Student: A phenylalanine in a loop just past a helix marks this site on NapD, a chaperone from Simiduia. The binder is a nanobody, numbered sequentially along its chain.

Target: MATSRIEPAHHIASLVIQFKAEHRTALHHFIDNFTGAEIGVEENSKMVILITSESQQTIVDFIDQVQLRTGVLSANLVYHFSEAETSTQGAQHETA

Starting nanobody: DVQLVESGGGSVQAGGSLRLSCAASGKTSTLAAVGWFRQAPGKEREGVAAGRISDGKTYYADSVKGRFTVSLDNAENTVYLQMNSLKPEDTALYYCAAVRLEIKNHLVDDVYKYWGQGTQVTVSS

Modelled complex:
């Protein structure tokens, strides 16, 4: 098997999740099960999640899984940074 | 996308053995774990066995320890479940599942994103 274009890139993303208060505990347990996801600021049934991964698809998968959970009203990507292993430090990866 | 296809199910007598296969295709290079789950009629789906891809560590439900063995074949993108000393209570539809994020509890089904269609295992007494 040829190793295809596995990007050893580092992807860092932040999500804002809005959720129904009665589903908070189940959502925390779900997120806590992922080692690359960390719950940061939480207030008023909104939480900020930091995700680190070697793959953009992993971040997409996480967003998809969270959005489909009972009690999740929205999951919005608010920051995404990526740096490929071989990229110059010219920093075209950061966006709003 | 990842597609998972199970095979190897069938009918055996108690005490027999079966080997299930889960062939993975698509964007498999960043998968973190593959697990086997089962659901008997009228019961909730339960975790059976799983493998962590990064280091090959395996995880087993207490009810199958010592009887079932999961193995990973990264070259063939295939995961196997060797089931020995089968019992009637092992009768179920067996599913293969996969996830990209590293997880802590490998036998919890809701953390897995990709699922196969299932293969039936029937163990007669």

Tutor: That is the target's F34, which lies near a second helix running through Q57 to Q65. The nanobody meets both mainly with CDR3. Every structure here is computed, as is every verdict on whether binding strengthens, weakens or holds.

Student: What does R100K do in the nanobody's CDR3?

Tutor: It is predicted to be tolerated. Arginine lies against the target's Q57, T58 and D61, forming a salt bridge with D61. Lysine only grazes D61, and the pose shifts: binder Y114 loses its hydrogen bond to D61, while binder L101 gains contact there. Retaining the positive charge may be enough. We keep the starting design as the working design.

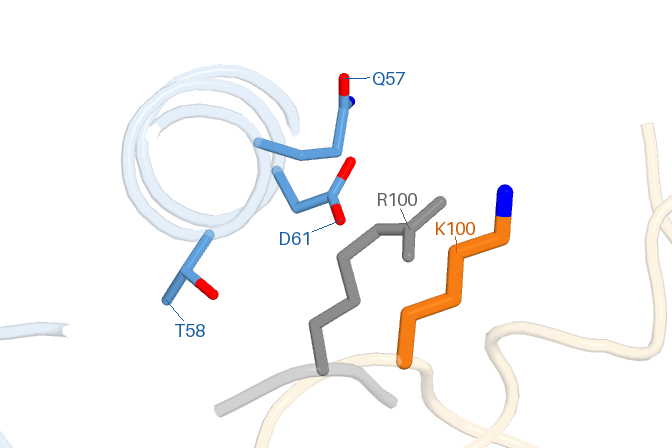
R100K beside target Q57, T58 and D61, with the old side chain gray, the new one orange and target residues blue. Dashes in these pictures mark polar contacts in a single prediction; the text counts only contacts that most of the models share.

Student: And R100H/I103F/D110E?

Tutor: Predicted affinity falls sharply, and no reliable pose emerges. Originally, binder I103 rests on target F34 and D110 pairs with target R69. Mostly neutral histidine may serve D61 poorly, but no single substitution can be blamed.

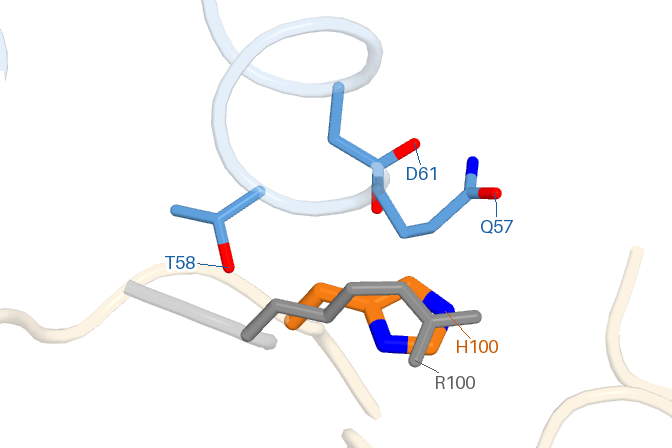
R100H with target Q57, T58 and D61.

Student: How does T30V/V111I/Y112W/K113G fare?

Tutor: It underperforms badly in silico, without a trustworthy pose. Binder T30, in CDR1, normally touches target S55, and V111 covers target F30, N33 and F34. Glycine removes the lysine that lies along D61 and Q65 and pairs with D64, which is one plausible cost among several.

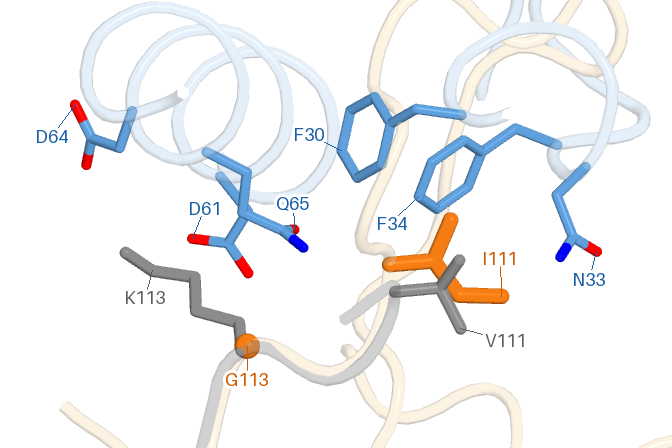
V111I and K113G, overlaid on the earlier pose, with target F30, N33, F34, D61, D64 and Q65.

Student: What about R100D/L101P/K113E/Y114F?

Tutor: This variant is far less likely to bind, by the model, which cannot place it confidently. Acids replace the bases facing target D61 and D64, so repulsion is a reasonable suspicion. The variant also removes Y114's hydrogen-bonding hydroxyl and the leucine that sits against target F34, T58 and F62.

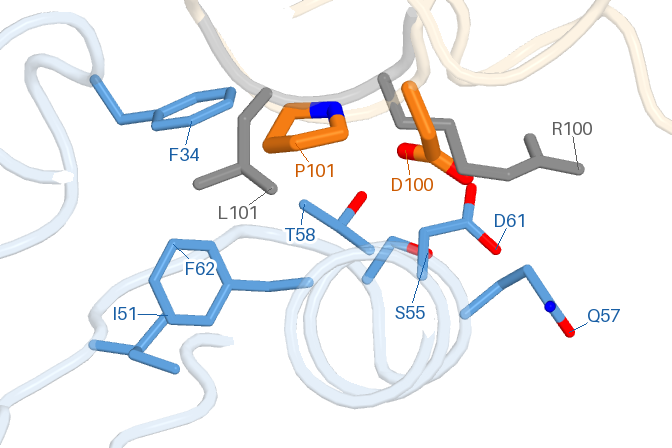
L101P and R100D, overlaid on the earlier pose, with target F34, I51, S55, Q57, T58, D61 and F62.

Student: What happens with V99L, also in CDR3?

Tutor: The modelled interface deteriorates greatly. Valine brushes target F34 and Q65; leucine brushes only F34, and binder Y114 stops resting against D61. Those small differences hardly explain the loss, though a larger hydrophobic side chain might disturb the loop.

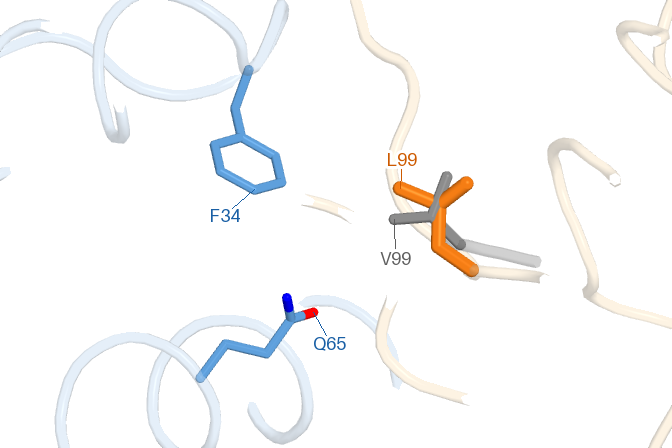
V99L with target F34 and Q65.

Student: And V111H?

Tutor: Predicted affinity is about level. Like valine, histidine covers target F30, N33 and F34 and hydrogen-bonds to Q65 through its backbone. An added hydrogen bond to N33 brings no evident gain, so V111 stays.

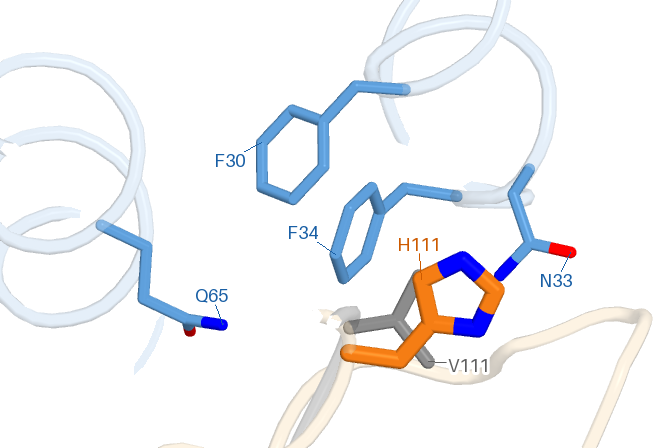
V111H with target F30, N33, F34 and Q65.

Student: How about K104L/N105T/D110L/K113Q?

Tutor: The combination is predicted to be very damaging, leaving the pose uncertain. Binder K104 normally lies across target D32, N33 and T35, hydrogen-bonding to the backbone of D32 and N33, while N105 also bonds to N33. The charges that pair with target R69 and D64 disappear too, so the cause cannot be singled out.

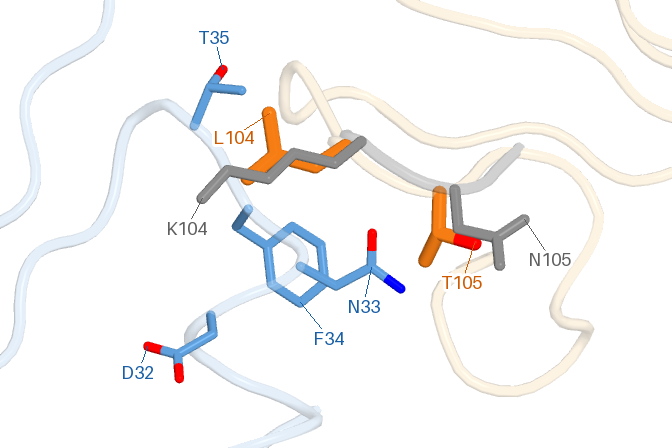
K104L and N105T, overlaid on the earlier pose, with target D32, N33, F34 and T35.

Student: What comes of R100I/N105H/D110S/Y112I?

Tutor: Predicted affinity drops steeply, with no dependable structure to inspect. Isoleucine and serine cannot make the salt bridges to target D61 and R69. Binder Y112 only skims Q65, but replacing it could alter how CDR3 folds.

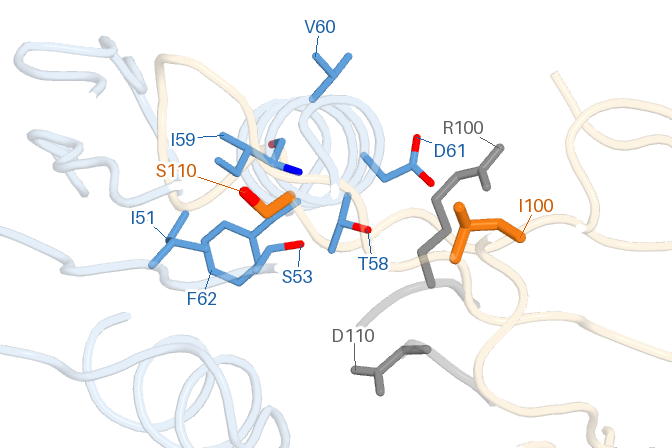
R100I and D110S, overlaid on the earlier pose, with target I51, S53, T58, I59, V60, D61 and F62.

Student: And R100L by itself?

Tutor: It underperforms the working design in silico. Leucine still fits against target Q57, T58 and D61, but the salt bridge goes, and binder E102 and K104 loosen their hold on T35. Since lysine is tolerated without that bridge, I infer that positive charge near this acidic helix matters more than one particular pairing.

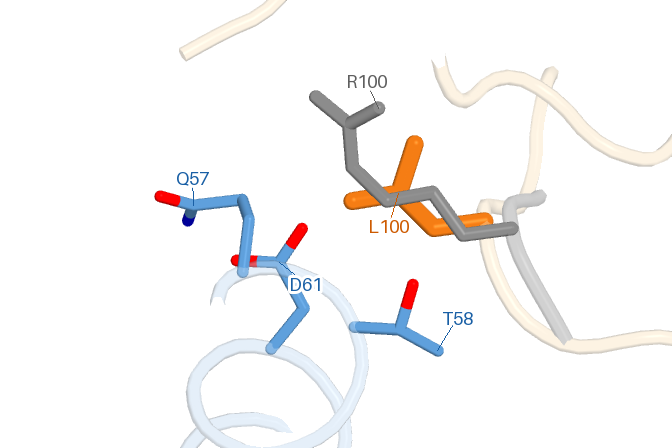
R100L with target Q57, T58 and D61.

Student: What does S29R/L101I/K104R give?

Tutor: The modelled interface deteriorates. Binder position 29, in CDR1, makes no lasting contact either way, and isoleucine meets the same target residues as L101. Arginine at 104 keeps the bond to D32's backbone but loses its packing there and part of the bonding to N33. Binder Y114 also loses packing against D61. Side-chain shape may matter, though the substitutions are not separated.

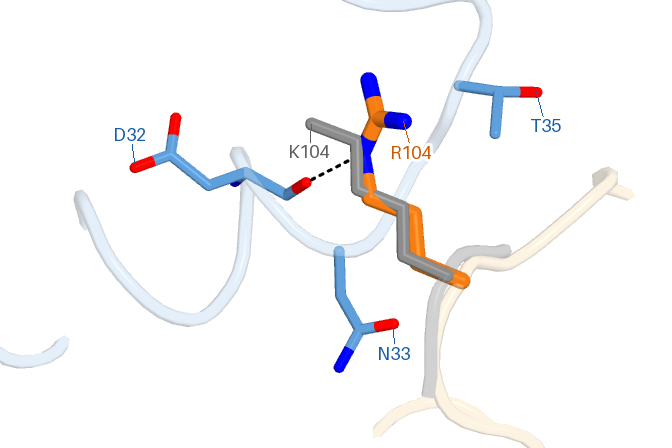
K104R with target D32, N33 and T35.

Student: And T30D, in CDR1?

Tutor: That substitution is predicted to be advantageous. Threonine simply touches target S55, whereas aspartate hydrogen-bonds to it. A carboxylate is a good acceptor for a serine, which probably explains the gain. This variant becomes the working design.

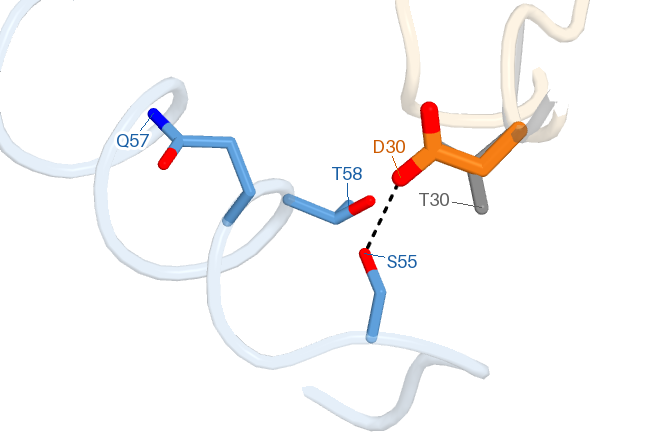
T30D with target S55, Q57 and T58.

Student: On that background, what about I53T/V99N/E102D/V111P?

Tutor: Predicted affinity rises, and all four are carried forward. Binder N99 hydrogen-bonds to target Q65, which valine only brushed. P111 gives up target F30 but keeps N33, F34 and the backbone bond to Q65, and D102 preserves the backbone pairing with T35. T53, in CDR2, has no steady contact.

Elsewhere, binder D30 settles against S55 and K104 against F34, while I103 eases off F34 and K104 and N105 lose some bonding to N33. The new amide bond and a stiffer loop could both help, but neither is isolated.

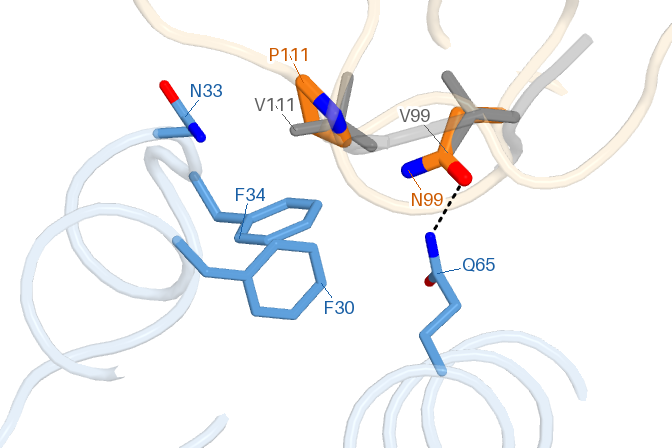
V111P and V99N with target F30, N33, F34 and Q65.

Student: How does D55V/H106P/D110L compare?

Tutor: It outperforms the working design in silico and takes its place. Binder position 110 trades its salt bridge with target R69 for hydrophobic contact with target F30, so that bridge appears dispensable. Binder positions 55, in CDR2, and 106, in CDR3, have no stable contact before or after, but may contribute indirectly. D110L also appeared in a much poorer variant, a reminder that a group's result says little about each member.

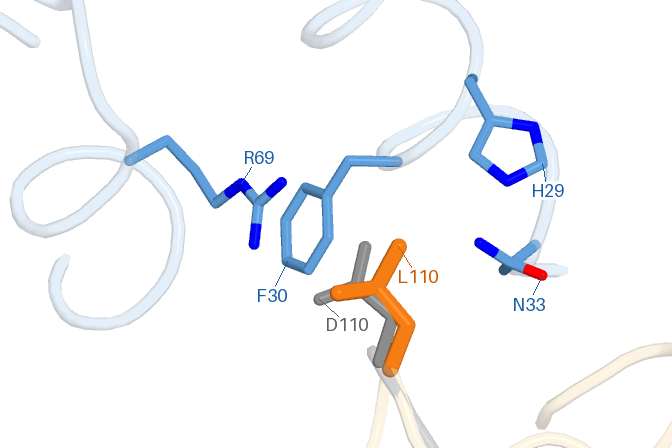
D110L with target H29, F30, N33 and R69.

Student: What about D102S/K104L/Y112F?

Tutor: By the model, binding becomes much less likely, and no convincing pose is found. In the working design, D102 touches and hydrogen-bonds to target T35, K104 spans D32 to F34, and Y112 just reaches Q65. Leucine cannot donate a side-chain hydrogen bond to D32's backbone. Both variants containing K104L do poorly, which is suggestive, although it never appears alone.

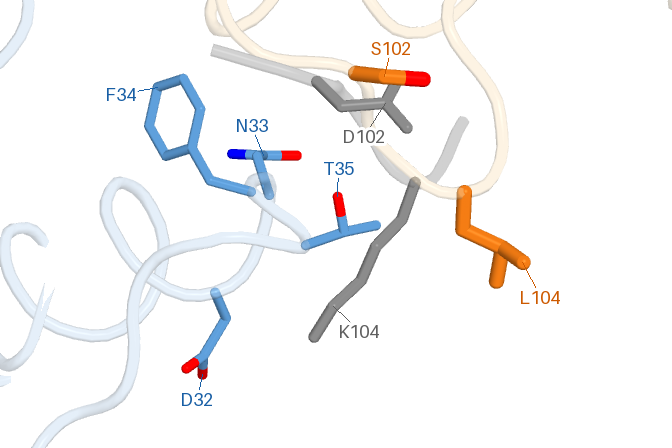
K104L and D102S, overlaid on the earlier pose, with target D32, N33, F34 and T35.

Student: And D30L/L101Y/L110Y?

Tutor: These are predicted to be severely damaging together, with the pose unresolved. Leucine cannot reproduce binder D30's side-chain bond to S55. L101 nestles among target F34, G36, T58 and F62, where tyrosine may be too bulky, and the other tyrosine replaces the leucine against target F30.

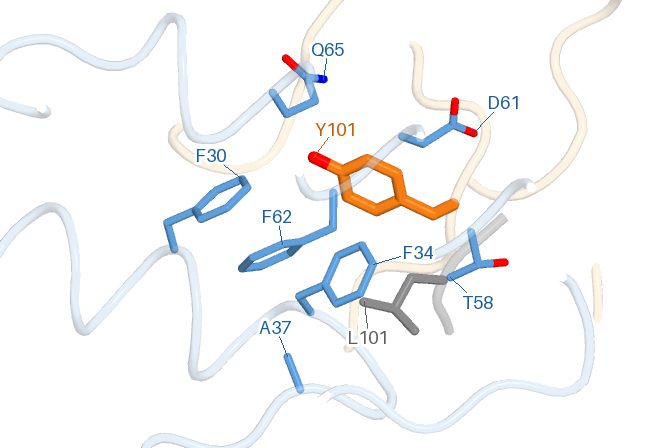
L101Y with target F30, F34, A37, T58, D61, F62 and Q65.

Student: What does I103P do?

Tutor: The modelled interface deteriorates markedly, even though binder K113 gains a salt bridge to D61. Isoleucine lightly touches target N33, F34 and T35, and proline loses only the F34 contact. That seems too little to explain it. Proline may instead distort the backbone between binder D102 and K104, both of which pair with the target's main chain.

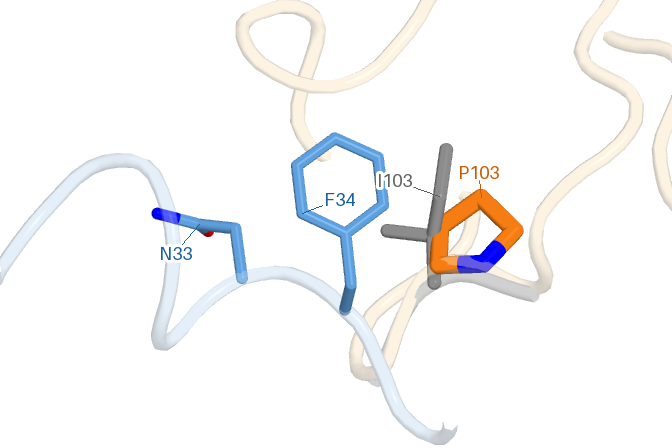
I103P with target N33 and F34.

Student: And I103R/Y112E/K113Y?

Tutor: Predicted affinity falls a long way, and the model settles on no credible pose. Charges replace binder I103, near target F34, and Y112, near Q65, while tyrosine removes K113's salt bridge to D64. Every variant replacing K113 does badly, but always in company with other substitutions.

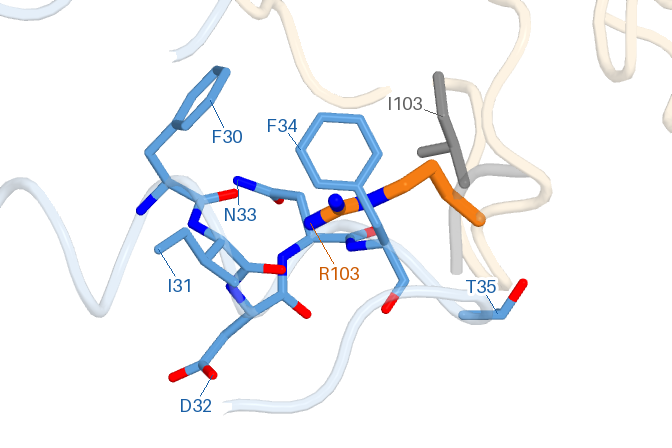
I103R, overlaid on the earlier pose, with target F30, I31, D32, N33, F34 and T35.

Student: Which design comes out best overall?

Tutor: The one carrying T30D/I53T/D55V/V99N/E102D/H106P/D110L/V111P. It far outperforms the start in silico, and its interface is predicted with confidence.

Final nanobody: DVQLVESGGGSVQAGGSLRLSCAASGKTSDLAAVGWFRQAPGKEREGVAAGRTSVGKTYYADSVKGRFTVSLDNAENTVYLQMNSLKPEDTALYYCAANRLDIKNPLVDLPYKYWGQGTQVTVSS

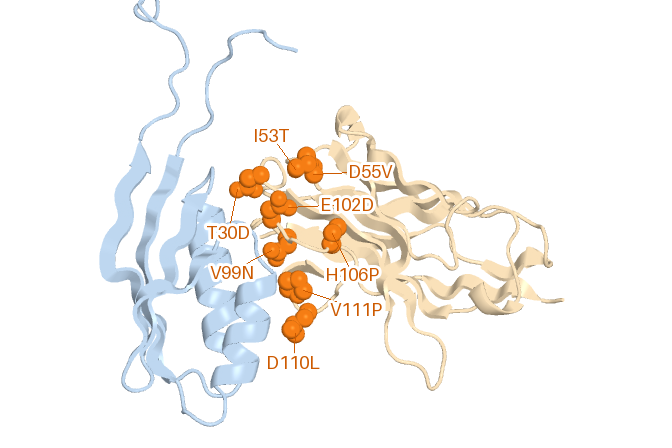
The final complex, with the target pale blue, the binder pale orange and side chains that differ from the start as orange spheres.

Student: So what does this target want from a binder?

Tutor: The predictions favor moderately sized hydrophobic residues around the target's phenylalanines: L101 against F34 and F62, L110 against F30, and P111 beside F34, where valine and histidine also fit. Facing the helix that carries D61 and D64, they favor positive charge at binder 100 and probably 113, with Y114 bonding to D61. Along target D32 to T35, they favor backbone pairing through D102 and K104. Small polar side chains suit the remaining partners, with binder D30 at target S55 and, less certainly, N99 at Q65.

They argue against leucine at binder 99 or 100 and proline at 103. On the weaker evidence of combined substitutions, they also discourage acids opposite D61 and D64, a bulky ring at 101, and losing either lysine at 104 or 113.